Target, the glycine cleavage system H protein from Hyphomicrobiales: MLRFTEEHEWLKLDGEIATVGITSHAAEQLGDLVFVELPKVGAVLTKGEAAAVVESVKAASDVYAPLDGEVTEINEAVVAAPETVNADPQGAGWLYRMRLKDPSAMEALMDEAAYAAFPK

Starting binder, a 75-residue minibinder: QSRAEREERARRRAESIEGQLDKAARERDREGLRRVIEAAEVIARRMEEGGDSEKWLEKVRALLARARRVLAALQ

Computed backbone of the complex, before any changes:
Amino acid sequence: MLRFTEEHEWLKLDGEIATVGITSHAAEQLGDLVFVELPKVGAVLTKGEAAAVVESVKAASDVYAPLDGEVTEINEAVVAAPETVNADPQGAGWLYRMRLKDPSAMEALMDEAAYAAFPK
Amino acid sequence: QSRAEREERARRRAESIEGQLDKAARERDREGLRRVIEAAEVIARRMEEGGDSEKWLEKVRALLARARRVLAALQ
């Protein structure tokens, strides 16, 4: 199940674990990334709190926790090579994974058609 | 943002630049080294403007100088 936020994050749910990243739209608006800071494995996140930071030549932006949950895995490859996020934002450019407190909360988020129609 | 939070972020920025440099150097990736040079220049400028710890700013500047030397050795 793939869902999107108004803050230009994507979530892909597999069981109780959501993989989180930024959309291609967000990556294009930021430009090439120079720095990525990820949450710590084990961190308990509340929806809307800053979970990660992405920084480009143009700007630094927070990536907000899209839902409540606990971080289970981070993508060390994007820390070592931040440009990976720009090259493949919904694939190799994923940021972190979290066990959702309530997986059904995914249903309230935008699907792909809704996100495509969402004013940007 | 507390002083401790700013110090920790400055450290993480410096360590990120170092990791990116180590990877690009290990792979002899000239384009990767150019990206590291740009990243280090941007990050150093932001650290200076933000009044970040001199220790971490000096570390980033040293990494920048190293990245330039490694790139020059590959060209």
């Amino acid at each position: 199940m793939l869902r999107f936020t108004e803050e230009h994050e994507w979530l892909k749910l597999d069981g109780e674990i959501a993989t989180v990243g930024i959309t291609s739209h967000a990556a294009e608006q930021l430009g090439d990334l120079v720095f990525v800071e990820l949450p710590k494995v084990g961190a308990v996140l509340t929806k809307g709190e800053a979970a990660a930071v992405v920084e480009s030549v143009k700007a630094a932006s927070d990536v907000y926790a899209p839902l409540d949950g606990e971080v289970t895995e981070i993508n060390e490859a994007v820390v070592a090579a931040p440009e990976t996020v720009n090259a493949d934002p919904q694939g190799a450019g994923w940021l972190y994974r979290m066990r959702l407190k309530d997986p059904s909360a995914m249903e309230a988020l935008m699907d792909e058609a809704a996100y495509a129609a969402f004013p940007k | 943002q507390s002083r401790a939070e700013r110090e920790e972020r400055a450290r993480r920025r410096a360590e990120s630049i170092e990791g990116q440099l180590d990877k690009a150097a290990r792979e002899r990736d000239r384009e990767g080294l150019r990206r590291v040079i740009e990243a280090a220049e941007v990050i150093a400028r932001r650290m200076e403007e933000g009044g970040d710890s001199e220790k971490w700013l000096e570390k980033v500047r040293a990494l920048l100088a190293r990245a330039r030397r490694v790139l020059a050795a590959l060209q």

The site on the target combined nonpolar side chains with acidic ones. Its strands supplied V34, F35, E37, V53 and E55, an adjoining loop supplied S56 and V57, and a largely helical stretch ran from V79 to E83. The binder met this surface with its first and second helices. All structures and outcomes described here came from computational prediction, not from experiment.

The first variant was R12S, in the binder's first helix, where the arginine lay against target E37 and formed a salt bridge with it. The substitution was predicted to leave the stability of the complex about the same, and was not kept. Serine hydrogen-bonded to E37, and both it and binder R9 now touched target F35, which may have offset the lost charge pair.

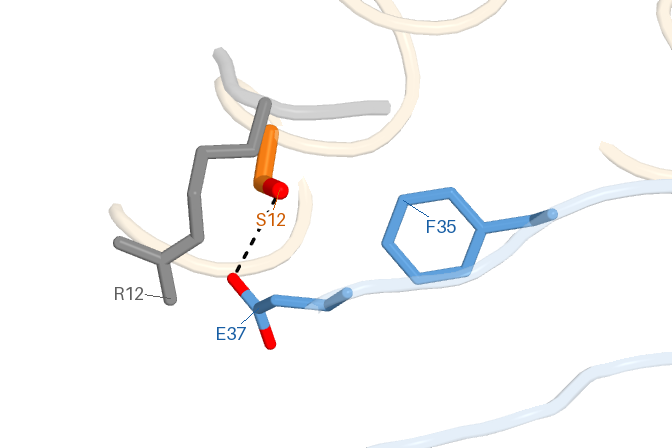
R12S beside target F35 and E37, with the old side chain gray, the new one orange and target residues blue. Throughout, dashed lines are the polar contacts of just the one model drawn; the discussion ignores those that don't recur across predictions.

R11E reversed the charge of a first-helix residue that had no steady contact with the target. The complex was predicted to be about as stable as before. Glutamate also stayed clear of the target, and the starting design remained the reference.

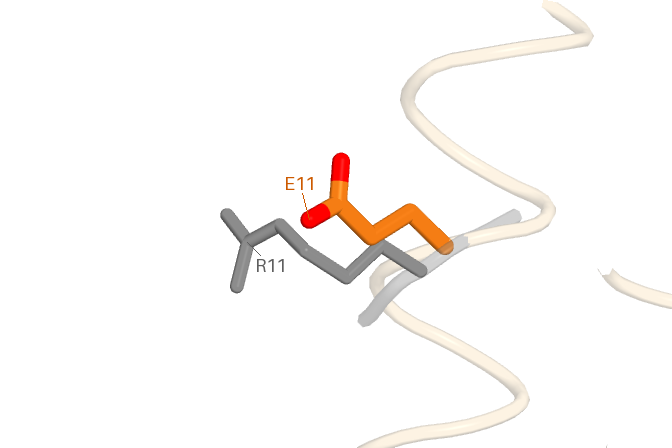
R11E, with no target residue near enough to draw.

R13K replaced a first-helix arginine that packed against target F35 and paired with target E55. It was predicted to stabilize the complex and became the best design so far. Lysine made the same contacts, offering methylene groups to the aromatic ring and a positive tip to the carboxylate, so the contacts alone did not explain the gain.

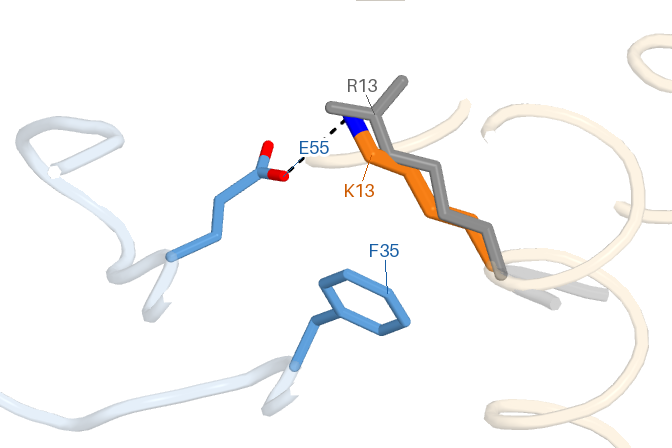
R13K with target F35 and E55.

R35Q/A39G/V42N altered the second helix, where R35 formed a salt bridge with target E83, A39 touched target V34 and V42 touched target V57. This variant was predicted to destabilize the complex severely, and no reliable placement of the binder emerged. Losing a charge, losing nonpolar surface and weakening the helix with glycine were all plausible causes, but could not be separated.

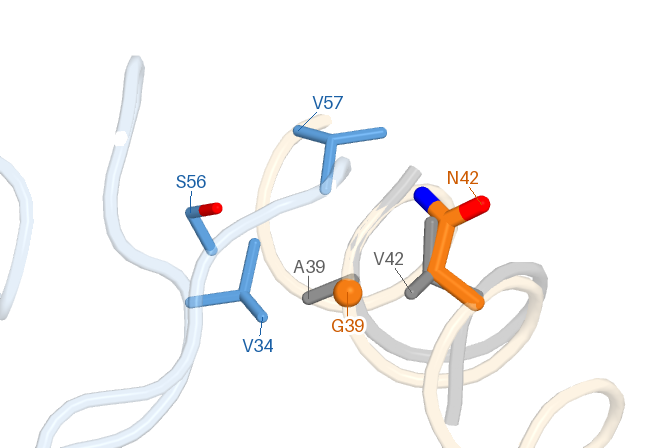
V42N and A39G with target V34, S56 and V57.

R12K/V42P changed the binder arginine paired with target E37 and the valine resting on target V57. The prediction was a destabilized complex, and both were set aside. K12 kept the salt bridge and reached target F35, while P42 still touched V57. Binder I43 gained contact with target E55, but binder E38 left V57. Proline, which cannot donate a backbone hydrogen bond within a helix, was the likelier culprit, though it was not tested alone.

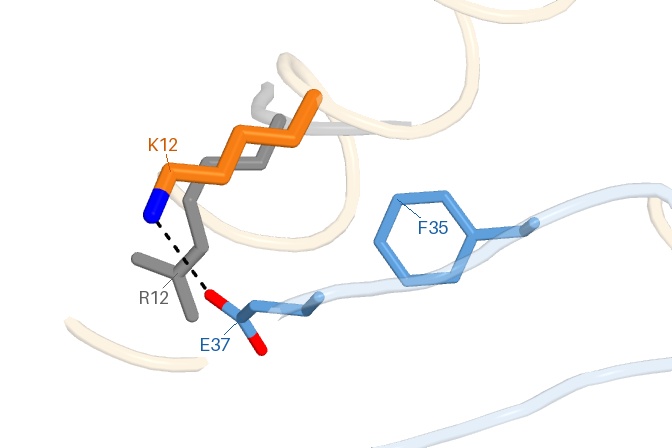
R12K with target F35 and E37.

In R3Q/S16Q/A44E, only the first-helix serine had been in steady contact, lying against target F35. The combination was predicted to destabilize the complex greatly. Q3 and E44 stayed off the target, while Q16 reached target V79 and the backbone of V36. Binder Q20 moved its hydrogen bond from the backbone of target V34 to that of V79 and lost touch with P82. The longer residue at 16 may have displaced its neighbor, so that new contacts came at the expense of existing ones.

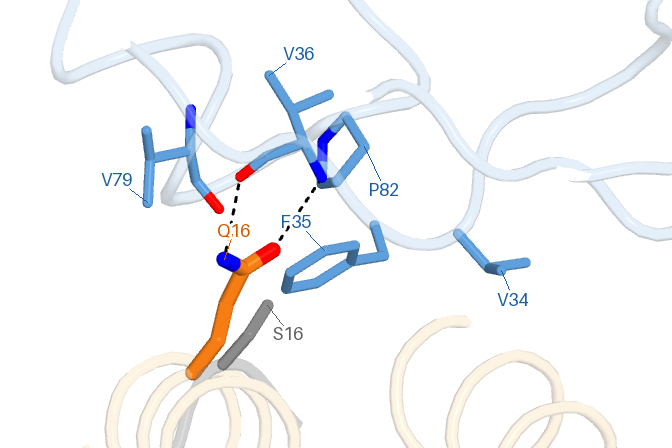
S16Q with target V34, F35, V36, V79 and P82.

K23H replaced a first-helix lysine that only grazed target A80. Predicted stability hardly moved, and lysine stayed. Histidine and binder Q20 both settled against A80, but binder R9 lost its salt bridge to target E37 and binder E38 left target V57, so gains and losses may have canceled.

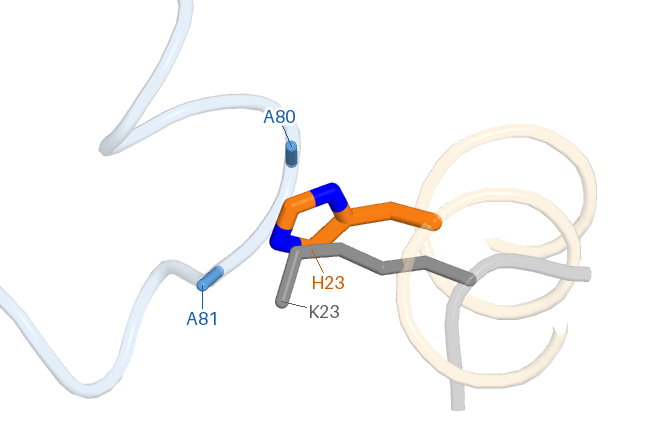
K23H with target A80 and A81.

G19I put a branched side chain on a first-helix position that had made no steady target contact. It was predicted to stabilize the complex and joined R13K in the best design so far. Isoleucine packed against target A80, as did neighboring binder Q20. Covering a nonpolar patch probably helped, and removing a flexible glycine may also have steadied the helix.

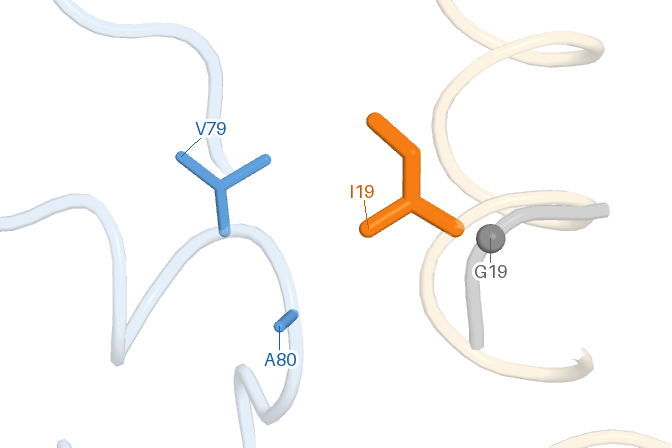
G19I with target V79 and A80.

K13S/I43Q replaced the binder lysine spanning target F35 and E55, along with a second-helix isoleucine in marginal contact with target V34, F35 and E55. A large destabilization was predicted, and the binder could not be placed with confidence. Serine was presumably too short to do the lysine's work, and glutamine brought polarity to a largely nonpolar spot. Either could have been responsible.

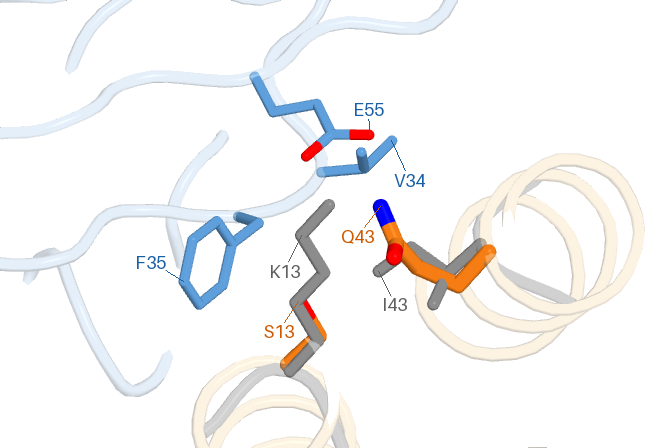
I43Q and K13S with target V34, F35 and E55, the two designs superimposed.

R12S/R46H replaced the binder arginine at target E37 and a second-helix arginine that paired with target E55 and hydrogen-bonded to the backbone of S56 and V57. Together they were predicted to stabilize the complex, and both were carried forward. S12 again touched F35 and hydrogen-bonded to E37. H46 packed against and hydrogen-bonded to both E55 and V57, the latter through its backbone. Binder R9 also reached target V53, and binder V42 reached V34. The shorter side chains may have allowed a closer fit. R12S had been neutral alone, but in an earlier design, so the credit remained uncertain.

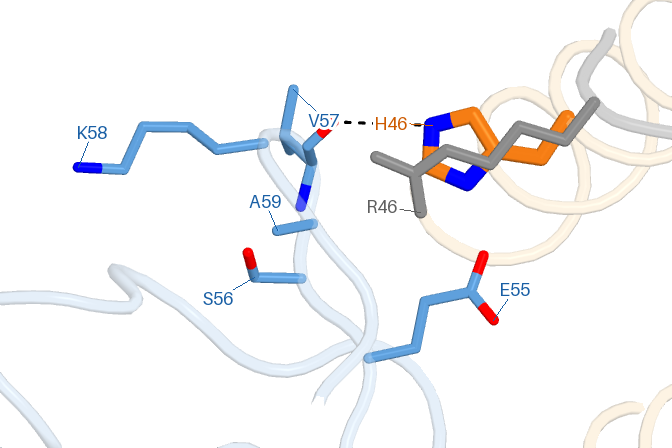
R46H with target E55, S56, V57, K58 and A59.

K13L/S16N/H46R changed both binder K13 and S16 over target F35, removing the lysine paired with E55, and replaced the histidine beside target E55 and V57. The complex was predicted to be strongly destabilized, with no dependable binding geometry. Arginine at 46 had been accommodated before, so suspicion fell on leucine, which cannot form a salt bridge, and on the bulkier asparagine.

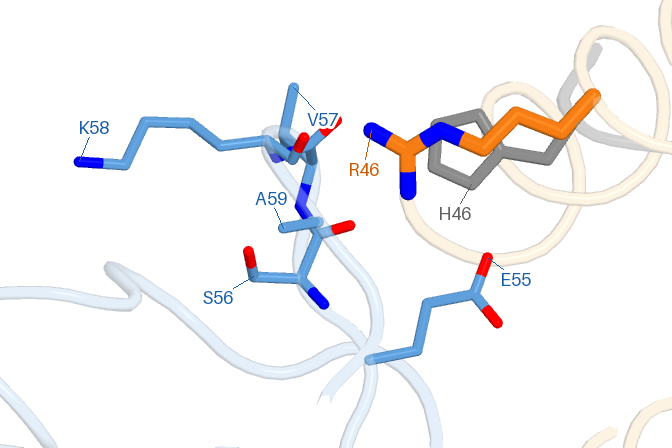
H46R with target E55 through A59, the two designs superimposed.

K23H was then applied to the best design so far, in which the lysine packed against target A80. The predicted effect on stability was negligible, and it was not adopted. Histidine made the same contact, suggesting that A80 needed no particular charge opposite it.

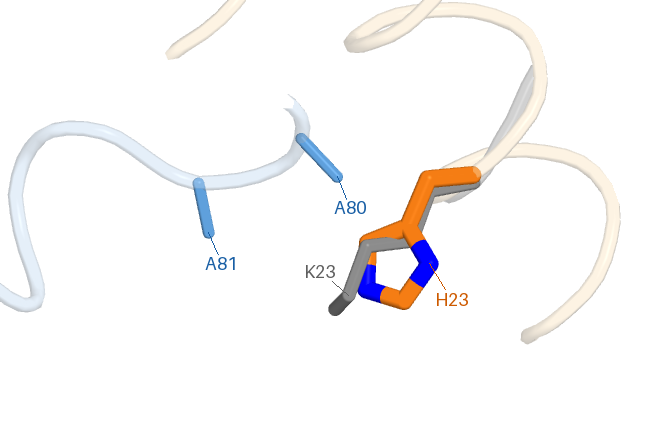
K23H near target A80 and A81.

Q1M changed the binder's N-terminal loop residue, which had no steady target contact. It was predicted neither to stabilize nor to destabilize the complex appreciably. Methionine likewise found nothing to touch, and glutamine remained.

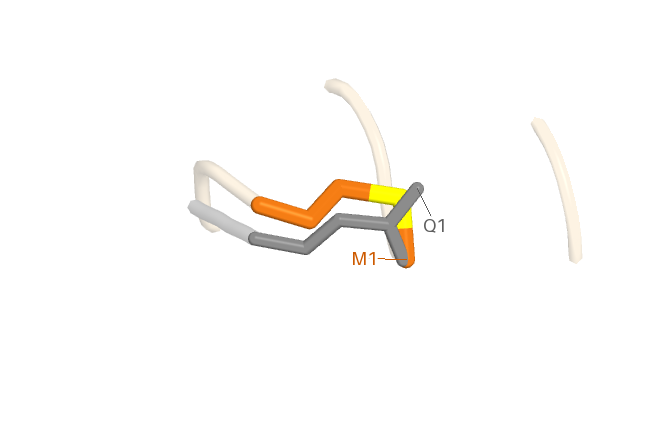
Q1M, with no target residue close enough to show.

R11E/S12N/H46R combined a position off the interface with changes to the serine at target F35 and E37 and the histidine at target E55 and V57. Predicted stability was much the same, so the best design so far stood. N12 hydrogen-bonded to E37, and R46 recovered its salt bridge and backbone hydrogen bonds. Binder E38 regained V57, while binder V42 and I43 lost target V34. Histidine at 46 thus appeared to be one workable choice rather than a requirement.

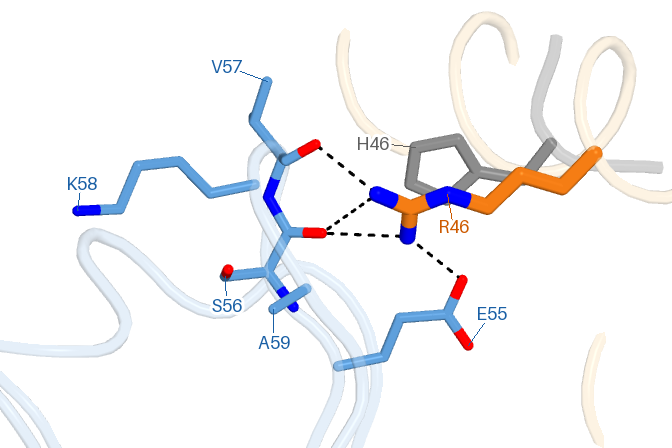
H46R alongside target E55, S56, V57, K58 and A59.

Q20A shortened the first-helix glutamine that hydrogen-bonded to the backbone of target V34 and packed against A80 and P82. This single substitution was predicted to destabilize the complex sharply. Alanine made no steady contact, and the binder shifted: its R9 and S12 left target F35, and its I19 left A80. New contacts, including one between binder S16 and target E37, did not compensate. The glutamine probably held the helix in register by linking the target's strand to its helical stretch.

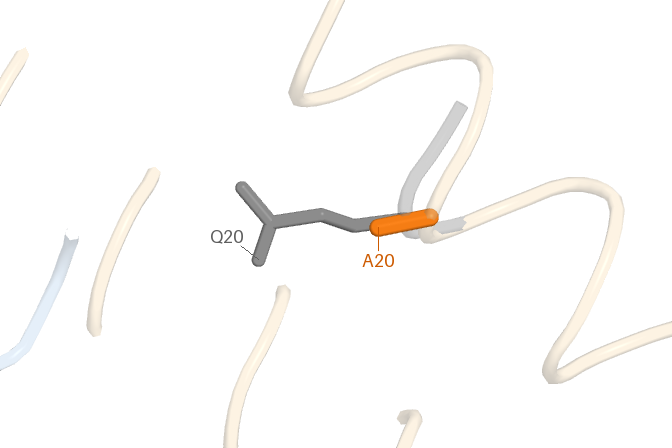
Q20A, with the two designs superimposed and no target residue near enough to draw.

E8R/E38F/G50A changed two binder residues without steady contacts, E8 in the first helix and G50 in the second, plus E38, which only brushed target V57. The variant was predicted to stabilize the complex and became the best design so far. R8 formed a salt bridge with target E37, F38 packed against target V34 and V57, and A50 stayed off the target. Better charge matching, burial of the valines and a firmer helix could each have contributed.

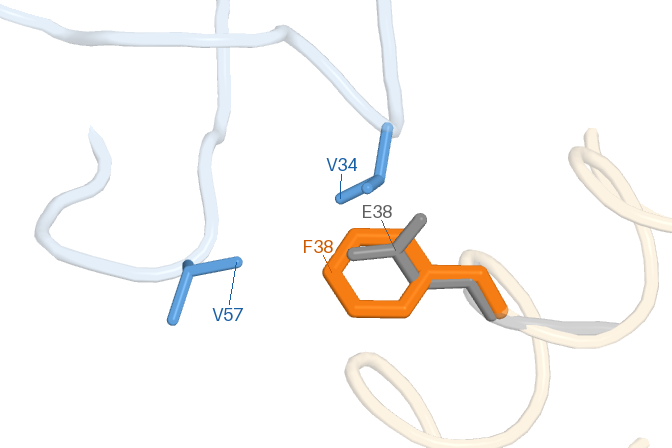
E38F with target V34 and V57.

Q20E put an acid of nearly the same shape in place of the glutamine that contacted target V34, A80 and P82. It was predicted to destabilize the complex substantially. Glutamate barely reached A80 and made no hydrogen bond to V34. Binder R9 and S12 lost target F35, and R9 traded target E37 for D62. A carboxylate cannot donate a hydrogen bond as an amide can, so this result and Q20A both pointed to a need for glutamine's donor group.

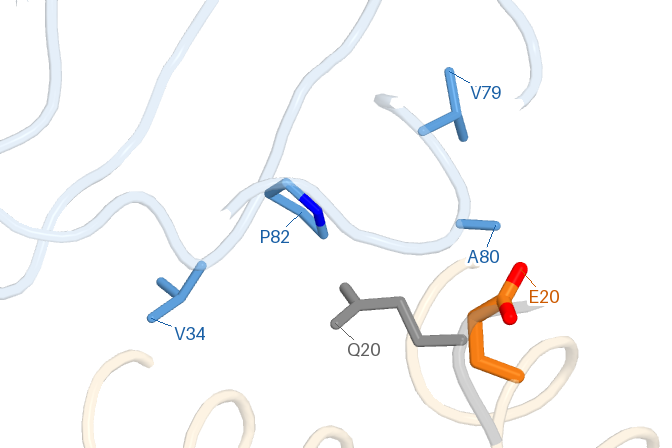
Q20E with target V34, V79, A80 and P82.

R35S removed the second-helix arginine that packed against target E83 and paired with its charge. A heavy loss of stability was predicted. The binder took up a different orientation, with serine hydrogen-bonded to the backbone of target Q29. The long, basic side chain had probably anchored this edge of the interface.

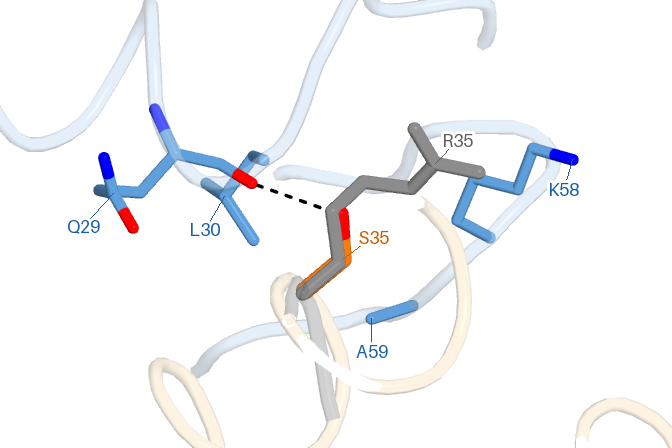
R35S with target Q29, L30, K58 and A59, the two designs superimposed.

R35K/H46Y replaced that same arginine at target E83, together with the histidine at target E55 and V57. This pair was predicted to destabilize the complex greatly. K35 preserved the salt bridge, and Y46 packed against E55 and hydrogen-bonded to the backbone of target S56 and V57. Tyrosine lacked the polar link to E55 that both histidine and arginine had made, but with so much retained, the contacts explained little, and neither substitution could be singled out.

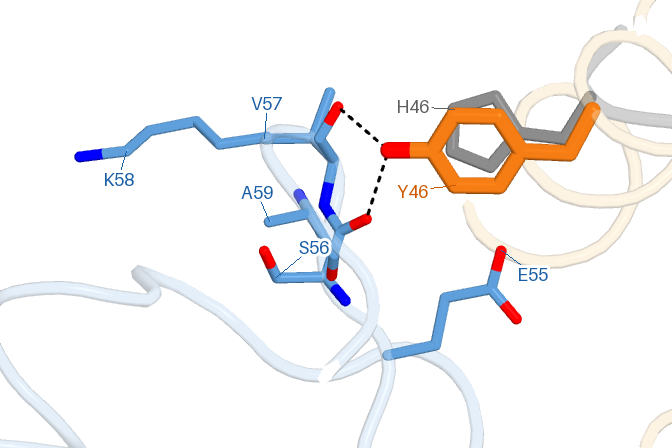
H46Y with target E55, S56, V57, K58 and A59.

The best design overall carried E8R/R12S/R13K/G19I/E38F/R46H/G50A. It was predicted to form a far more stable complex than the starting binder, with a confidently modelled interface.

Final binder: QSRAERERRARSKAESIEIQLDKAARERDREGLRRVIFAAEVIARHMEEAGDSEKWLEKVRALLARARRVLAALQ

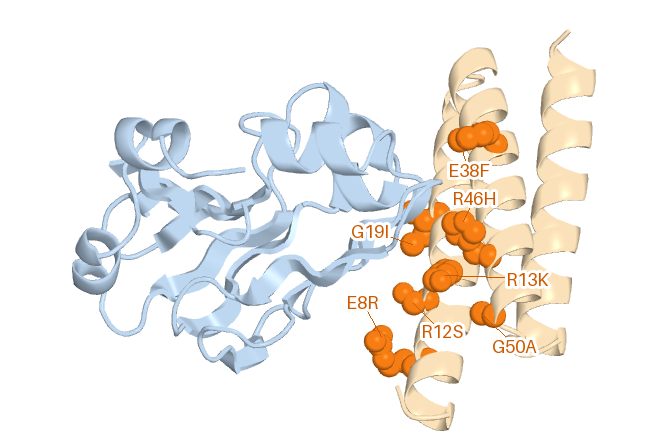
The final complex, with the target pale blue, the binder pale orange and side chains that differ from the start as orange spheres.

The predictions favored a binder that covered the target's nonpolar patches and met the surrounding glutamates with basic or hydrogen-bonding groups. The clearest preferences were for glutamine at binder position 20, bonded to the backbone of target V34, and arginine at 35, paired with target E83. Lysine at 13 suited target F35 and E55, and isoleucine at 19 suited target V79 and A80. With less certainty, the predictions favored binder R8 and R9 at target E37, a small S16 over target F35, and nonpolar F38, A39, V42 and I43 around target V34 and V57. Position 46 accepted histidine or arginine, each with a polar link to target E55, while position 12 accepted several side chains able to bond to target E37. Positions 1, 11 and 23 tolerated the changes tried.

The substitutions to avoid, by these predictions, were alanine or glutamate at binder position 20 and serine at 35. Combined variants also cautioned against losing the charge at 13, enlarging 16, pairing K35 with Y46, or putting glycine, proline or polar residues into the nonpolar face of the second helix.